# Designing a minibinder against a thiamine-binding protein

The target is a thiamine-binding protein from Schaalia, possibly just one domain of it: MLFAFSVAPMTTPHEDGSVTEAVARAVDIVRKSGLPNETSSMFTTIEGEWDEVMPVIKAACAAVAEVSPRVSLVLKADLRPGFTGEMTAKVERLNSALEQMDQ

The starting binder has 84 residues: SNYSVDIDITLDKENKSFDVEIEVYDDEGLDDNVEEVMKERIQELRDEYAGEDEEIQKQIDNIKEMFKMILEFFGLDPDYLDNN

Co-folded model of the target and the binder:
Amino acid sequence: MLFAFSVAPMTTPHEDGSVTEAVARAVDIVRKSGLPNETSSMFTTIEGEWDEVMPVIKAACAAVAEVSPRVSLVLKADLRPGFTGEMTAKVERLNSALEQMDQ
Amino acid sequence: SNYSVDIDITLDKENKSFDVEIEVYDDEGLDDNVEEVMKERIQELRDEYAGEDEEIQKQIDNIKEMFKMILEFFGLDPDYLDNN
């Protein structure tokens, strides 16, 4: 199964520094999970089974919520049983599509 | 609550998998009943895919559990989805 999430605090100018630190802690939780993961400027992706990934996302989101009383959450999931390497395969399909657009 | 929710769910029948996208955000001016929206969406999936095989039904159950996690995160009632 592939998951992508983004948790964004409702920012104010006086909270920007603690928000960046909280987001970094959230990404660190994902990186230390032992699951295949990748973080872009817009989303963090995680590959794993349901019971492996959902606690990680919950913990990462909780880290942001500690410093912001108001947050937004975007969660994307491809709920496909028994597949591994989907994160790499999706990136390769995207790269191939982008290369075709250049032709 | 002061939240809005946008849900986009599509079935990939070839792989028997759902592509799920959920956004929950603070919307000044309008306030969704997030629990009710989620409950209605699960019921729509069960009605639309009634009679589909066990794997598709299992994925609908997984979507419901994902919704419960989100409700709990926003301080809402995850057990609302279990009420009839």

The binder's strand 2 pairs with the target strand running from V71 to L79, while its helix 2 lies against that strand and a target helix bearing W50, M54, K58 and C61. All structures here are computed rather than measured, so read every effect on binding as a prediction. Each candidate makes swaps in the parent, the best binder so far.

## The end of strand 2 and the face of helix 2

Problem: Candidate 1 swaps D to E at position 26 and E to D at position 55. D26 forms a salt bridge with target R70, and E55 rests on target P81. Is predicted binding an improvement or a regression?

Solution: Neither; it is on par, and the parent stays. D55 still meets P81, now joined by binder Q59, while the longer E26 only grazes R70. That salt bridge appears dispensable.

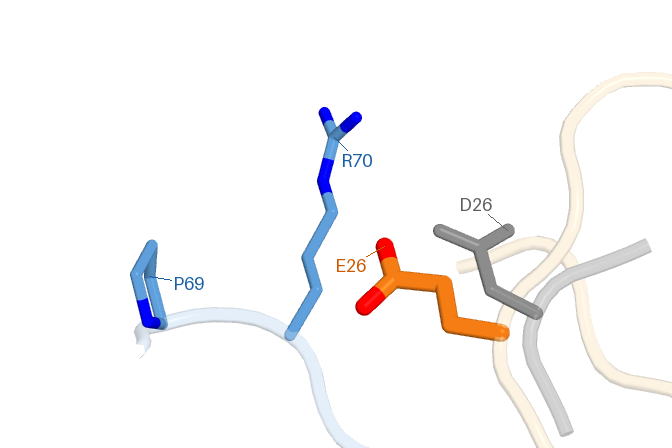
D to E at position 26 beside target P69 and R70, with the old side chain gray, the new one orange and target residues blue. Dashes in these pictures mark polar contacts in a single prediction; the text goes by what most predictions agree on, which may be fewer bonds.

Problem: Candidate 2 swaps Q to G at position 59 and N to F at position 62, where the old residues touch target L79 and W50, respectively. How does modeled engagement change?

Solution: It weakens, and both swaps are dropped. F62 meets W50, but G59 hardly reaches L79. The binder shifts, and its F18 backbone pairs with target A77 instead of L79. Helix-loosening glycine or bulky phenylalanine could be responsible.

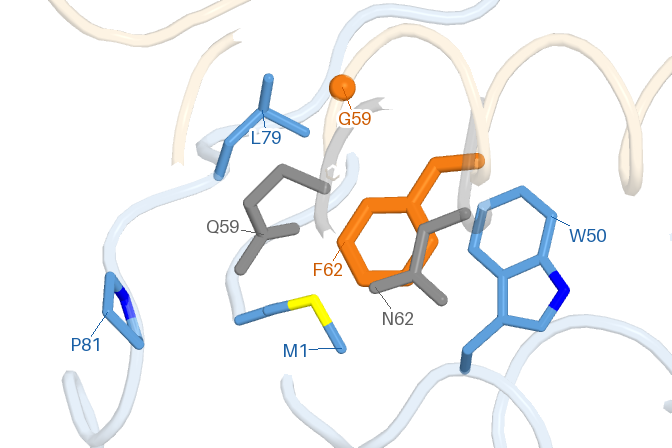
Q to G at position 59 and N to F at position 62, with target M1, W50, L79 and P81.

Problem: Candidate 3 swaps F to L at position 73. The binder's ring lies against target C61, A65 and V71. Is this predicted to be a stronger binder?

Solution: Yes, and it becomes the parent. The leucine keeps only the C61 contact, so the contacts alone do not explain the gain. A smaller hydrophobic side chain may sit more comfortably against the target helix.

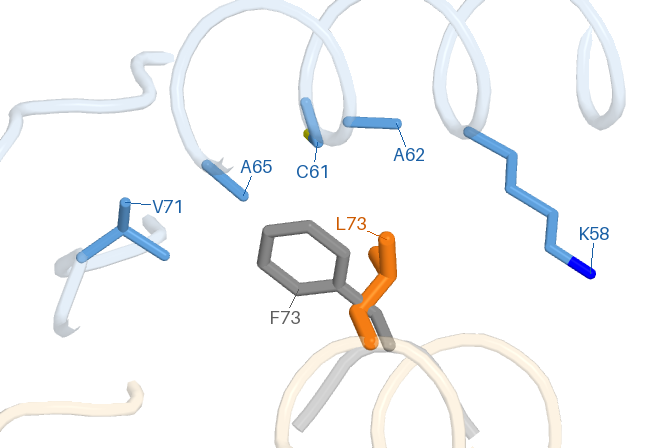
F to L at position 73, with target K58, C61, A62, A65 and V71.

Problem: Candidate 4 swaps N to R at position 62 and M to F at position 69. N62 touches target W50, and M69 touches target M54 and K58. Does predicted binding drop?

Solution: No, it climbs, and both swaps carry forward. R62 reaches target M1 as well as W50, and F69 nestles among target I57, K58, C61 and L75. Binder E72 loses its salt bridge to K58. Near target D78, binder S17 loses a hydrogen bond and binder D19 escapes a like-charge encounter. Broader packing plausibly helps, though neither swap can claim the credit alone.

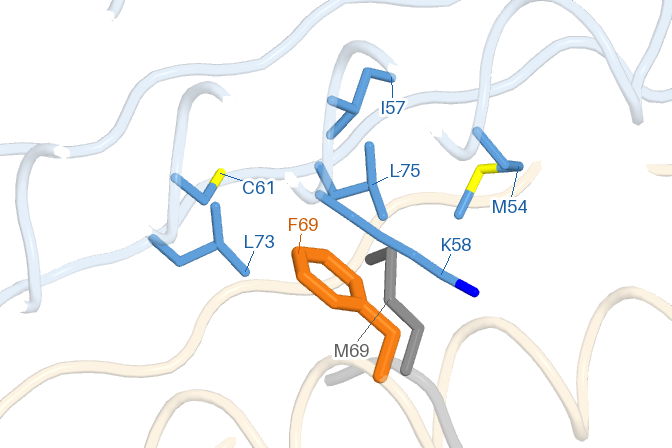
M to F at position 69, with target M54, I57, K58, C61, L73 and L75.

## Strand 2 and its flanking loops

Problem: Candidate 5 swaps E to W at position 28, a loop residue that forms a salt bridge with target R70. Does it retain, exceed or fall short of the parent's predicted binding?

Solution: It retains it, and the parent stays. W28 finds no lasting partner on the target, suggesting that this salt bridge also contributes little.

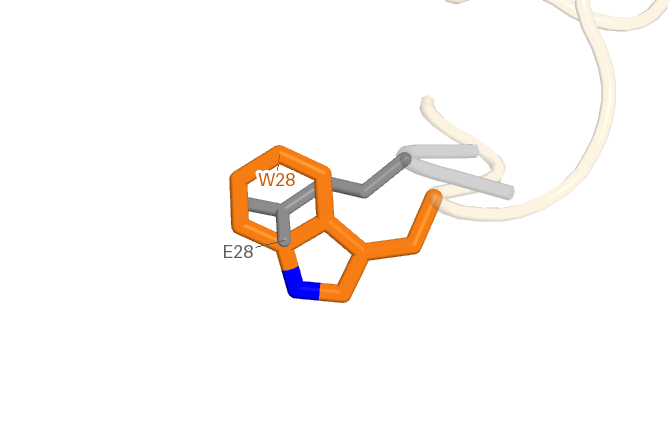
E to W at position 28, with the old binder laid onto the new pose and no target residue near enough to draw.

Problem: Candidate 6 swaps I to L at position 22 and V to I at position 24. These residues form backbone hydrogen bonds with target L75 and L73, respectively. Is the target expected to be bound less tightly?

Solution: Yes, so the swaps are discarded. The backbone bonds survive, leaving no clear explanation in the contacts. Leucine may suit the strand less well than β-branched isoleucine, or the added bulk at 24 may fit poorly.

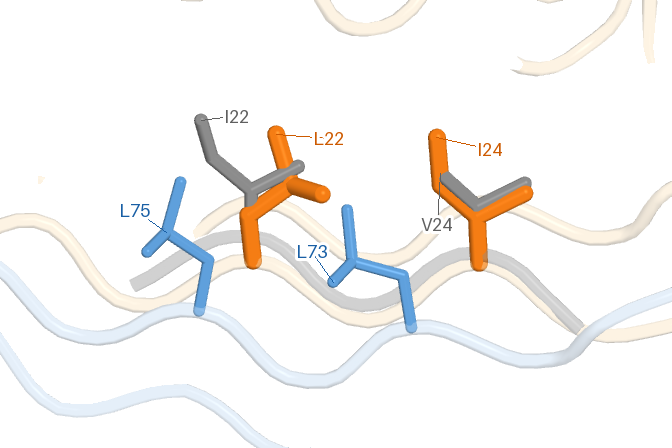
I to L at position 22 and V to I at position 24, with target L73 and L75.

Problem: Candidate 7 swaps N to S at position 15 and F to L at position 18. N15 brushes target R80 and P81, and the F18 backbone bonds to target L79. Is this a predicted improvement or regression?

Solution: Neither, and the parent stays. S15 just skims P81. L18 keeps the backbone bond and leans on L79, while binder V20, Q59 and I63 lose touch with it and V20 meets target A77. The packing seems merely redistributed.

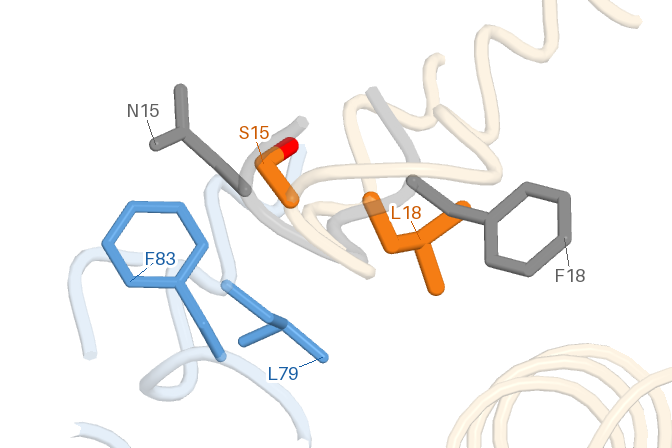
N to S at position 15 and F to L at position 18, with target L79 and F83 and the old binder laid onto the new pose.

Problem: Candidate 8 swaps F to H at position 18, again the backbone partner of target L79. What happens to modeled engagement?

Solution: It weakens sharply, and the swap is dropped. H18 loses the backbone bond and only grazes target A77, D78 and L79. Binder V20 and E21 also let go of target L79 and K76. The polar ring may sit badly beside a hydrophobic patch, peeling this end of the strand away.

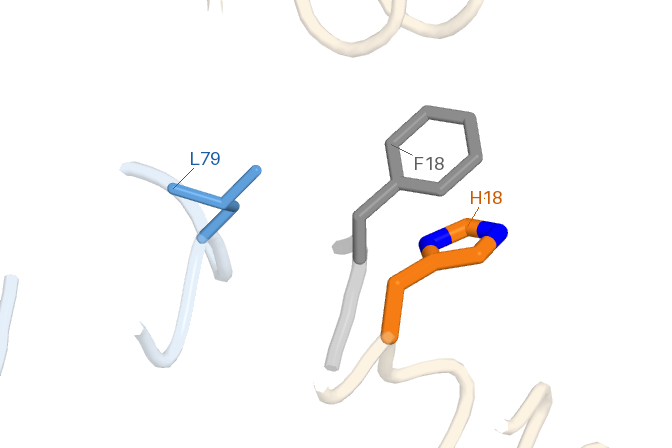
F to H at position 18, with target L79.

## Side chains along helix 2 and strand 2

Problem: Candidate 9 swaps E to M at position 65 and F to V at position 74. E65 touches and hydrogen-bonds to target W50, and F74 rests on target V71 and L73. Is the predicted binder stronger?

Solution: No, it is equivalent, and the parent stays. M65 lies on W50 without the hydrogen bond. The short valine has no stable target contact, but binder L73 now reaches V71, perhaps compensating.

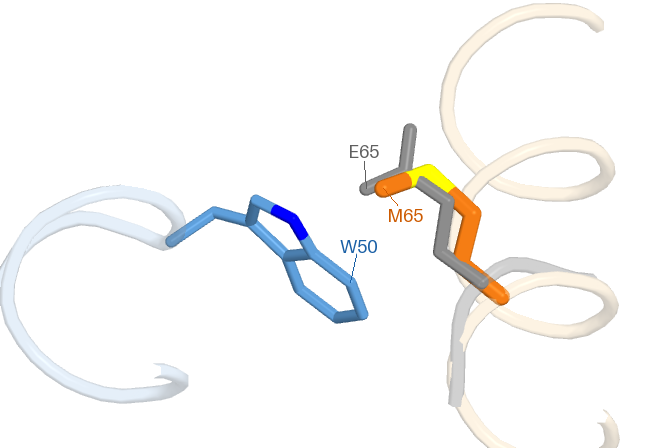
E to M at position 65, with target W50.

Problem: Candidate 10 swaps E to Q at position 23 and F to Y at position 74. E23 touches target V74, and binder F74 covers target V71 and L73. Does computed binding drop?

Solution: No, it holds steady, and the parent is kept. Q23 preserves its contact. Y74 keeps the ring's packing and hydrogen-bonds to the backbone of target V71 and L73, while binder M66 reaches target L79. The new bonds may only repay the cost of taking a hydroxyl out of water.

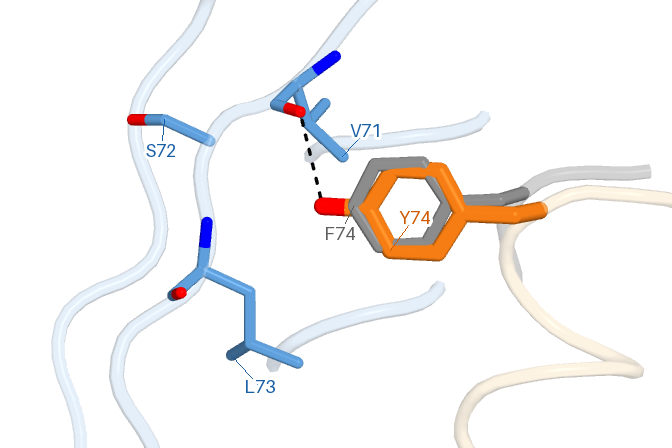
F to Y at position 74, with target V71, S72 and L73.

Problem: Candidate 11 swaps F to G at position 18, removing the side chain from the backbone partner of target L79. Does it retain, exceed or fall short of the parent's modeled binding?

Solution: It retains it, so the parent stays. G18 keeps the backbone bond, as leucine does and histidine does not. That bond seems to matter more than the ring, and an ill-suited side chain can apparently cost more than none.

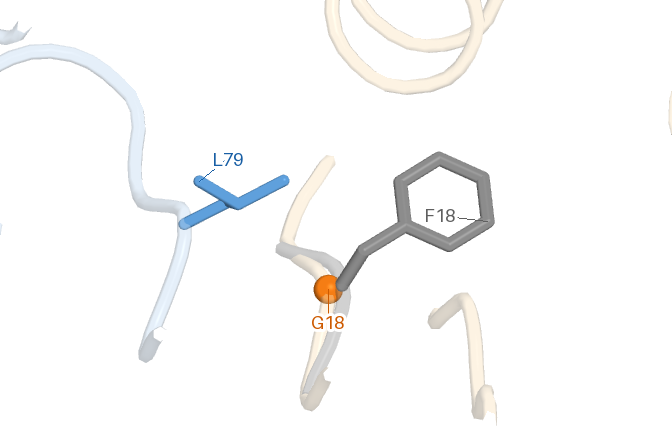
F to G at position 18, with target L79.

Problem: Candidate 12 swaps R to K at position 62 and I to M at position 70. R62 lies on target M1 and W50, and I70 on target L73. Is the target predicted to be held less tightly?

Solution: Yes, and both swaps are dropped. K62 keeps both partners, and M70 adds target L75. Binder F69 trades target C61 for M54, and binder E72 regains its salt bridge with target K58. Lysine may cover W50 less well than arginine's flat head, or methionine may displace F69.

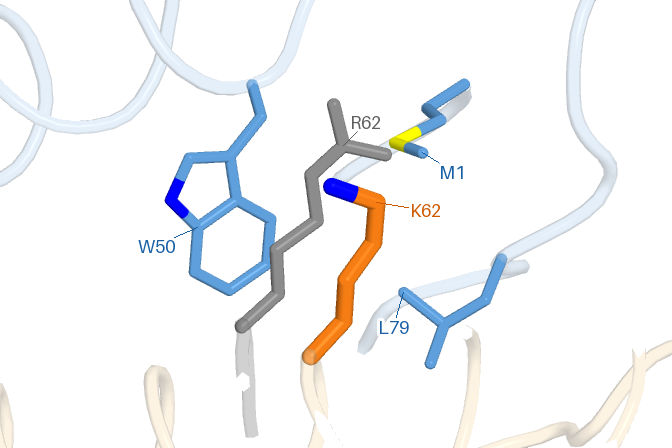
R to K at position 62, with target M1, W50 and L79.

Problem: Candidate 13 swaps only R to L at position 62, the residue spanning target M1 and W50. Is this an improvement or a regression in predicted binding?

Solution: A regression, so arginine stays. L62 touches target W50 and L79 but loses M1, and the bridge from binder E72 to target K58 returns without rescuing it. Arginine's reach and flat, charged head probably suit the tryptophan better than a purely hydrophobic group does.

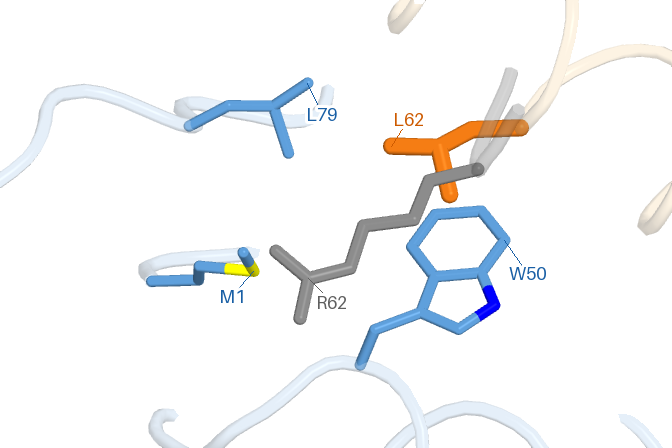
R to L at position 62, with target M1, W50 and L79.

## The rim of the interface

Problem: Candidate 14 swaps Y to S at position 25 and D to H at position 26. Y25 grazes target S72, and D26 forms a salt bridge with target R70. How does predicted engagement change?

Solution: It strengthens, making this the parent. S25 settles against S72. H26 rests on R70 without the salt bridge and hydrogen-bonds to the target's V71 backbone, including through its own backbone. Longer strand pairing is the likely benefit, though either swap might enable it.

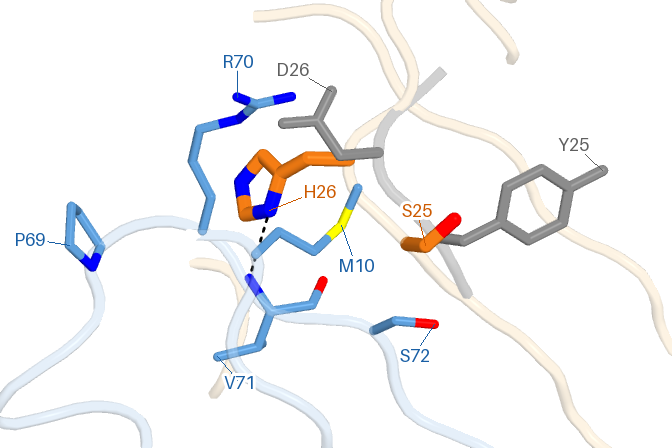
Y to S at position 25 and D to H at position 26, with target M10, P69, R70, V71 and S72.

Problem: Candidate 15 swaps L to K at position 30 and Q to N at position 59. L30 has no lasting target contact, and Q59 touches target L79. Is this a stronger binder in the model?

Solution: No, it is equivalent, and the parent stays. K30 remains clear of the target. N59 still touches L79 and hydrogen-bonds to its backbone, a bond that may simply replace one to water.

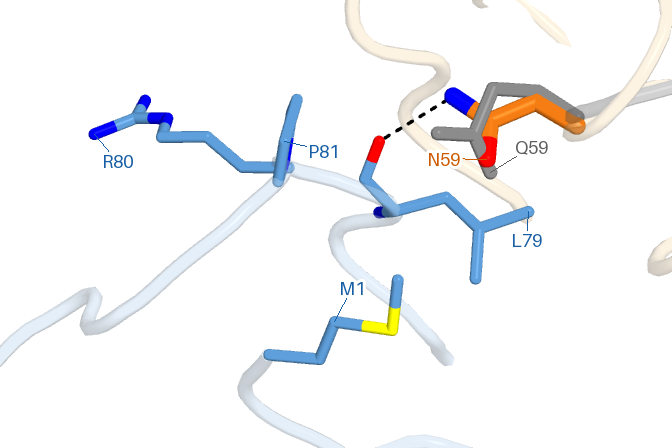
Q to N at position 59, with target M1, L79, R80 and P81.

Problem: Candidate 16 swaps L to K at position 30 and D to S at position 53. Neither loop residue consistently touches the target. Does predicted binding drop?

Solution: No, it holds steady, and the parent is kept. Neither new residue engages the target, which likely explains the indifference. Binder N15 gains a hydrogen bond to target R80, with no evident benefit.

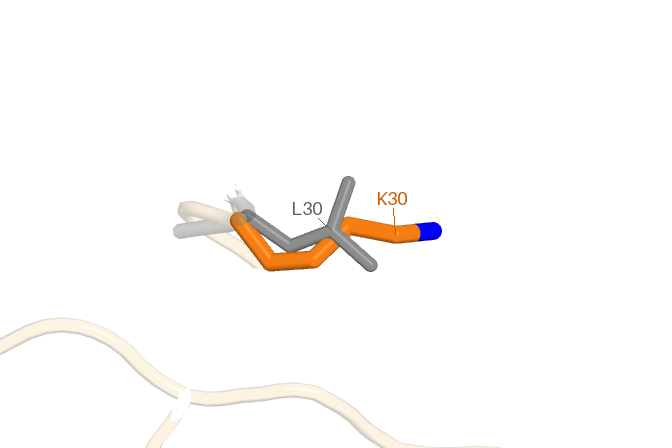
L to K at position 30, with no target residue near enough to draw.

## What the target asks of a binder

The best design is candidate 14: SNYSVDIDITLDKENKSFDVEIEVSHDEGLDDNVEEVMKERIQELRDEYAGEDEEIQKQIDRIKEMFKFILELFGLDPDYLDNN

It carries S25, H26, R62, F69 and L73. Its modeled interface is confident, and its predicted binding is far better than the starting binder's.

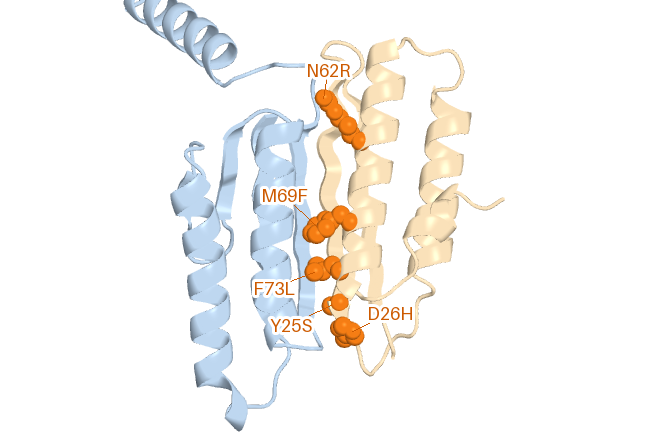
The final complex, with the target pale blue, the binder pale orange and side chains that differ from the start as orange spheres.

The predictions favor unbroken backbone pairing from binder positions 18, 20, 22, 24 and 26 to target L79, A77, L75, L73 and V71. They prefer I22 with V24, and a small S25 with H26. On helix 2, they favor arginine at 62 against target M1 and W50, and leucine over phenylalanine at 73 against target C61. Between these, hydrophobic M66, F69 and I70 cover the target's helix and strand.

The models argue against histidine at 18, leucine at 62, and the pairs G59 with F62, K62 with M70, and L22 with I24. Salt bridges to target R70 and K58 appear expendable, and added hydrogen bonds at the rim do not reliably improve predicted binding.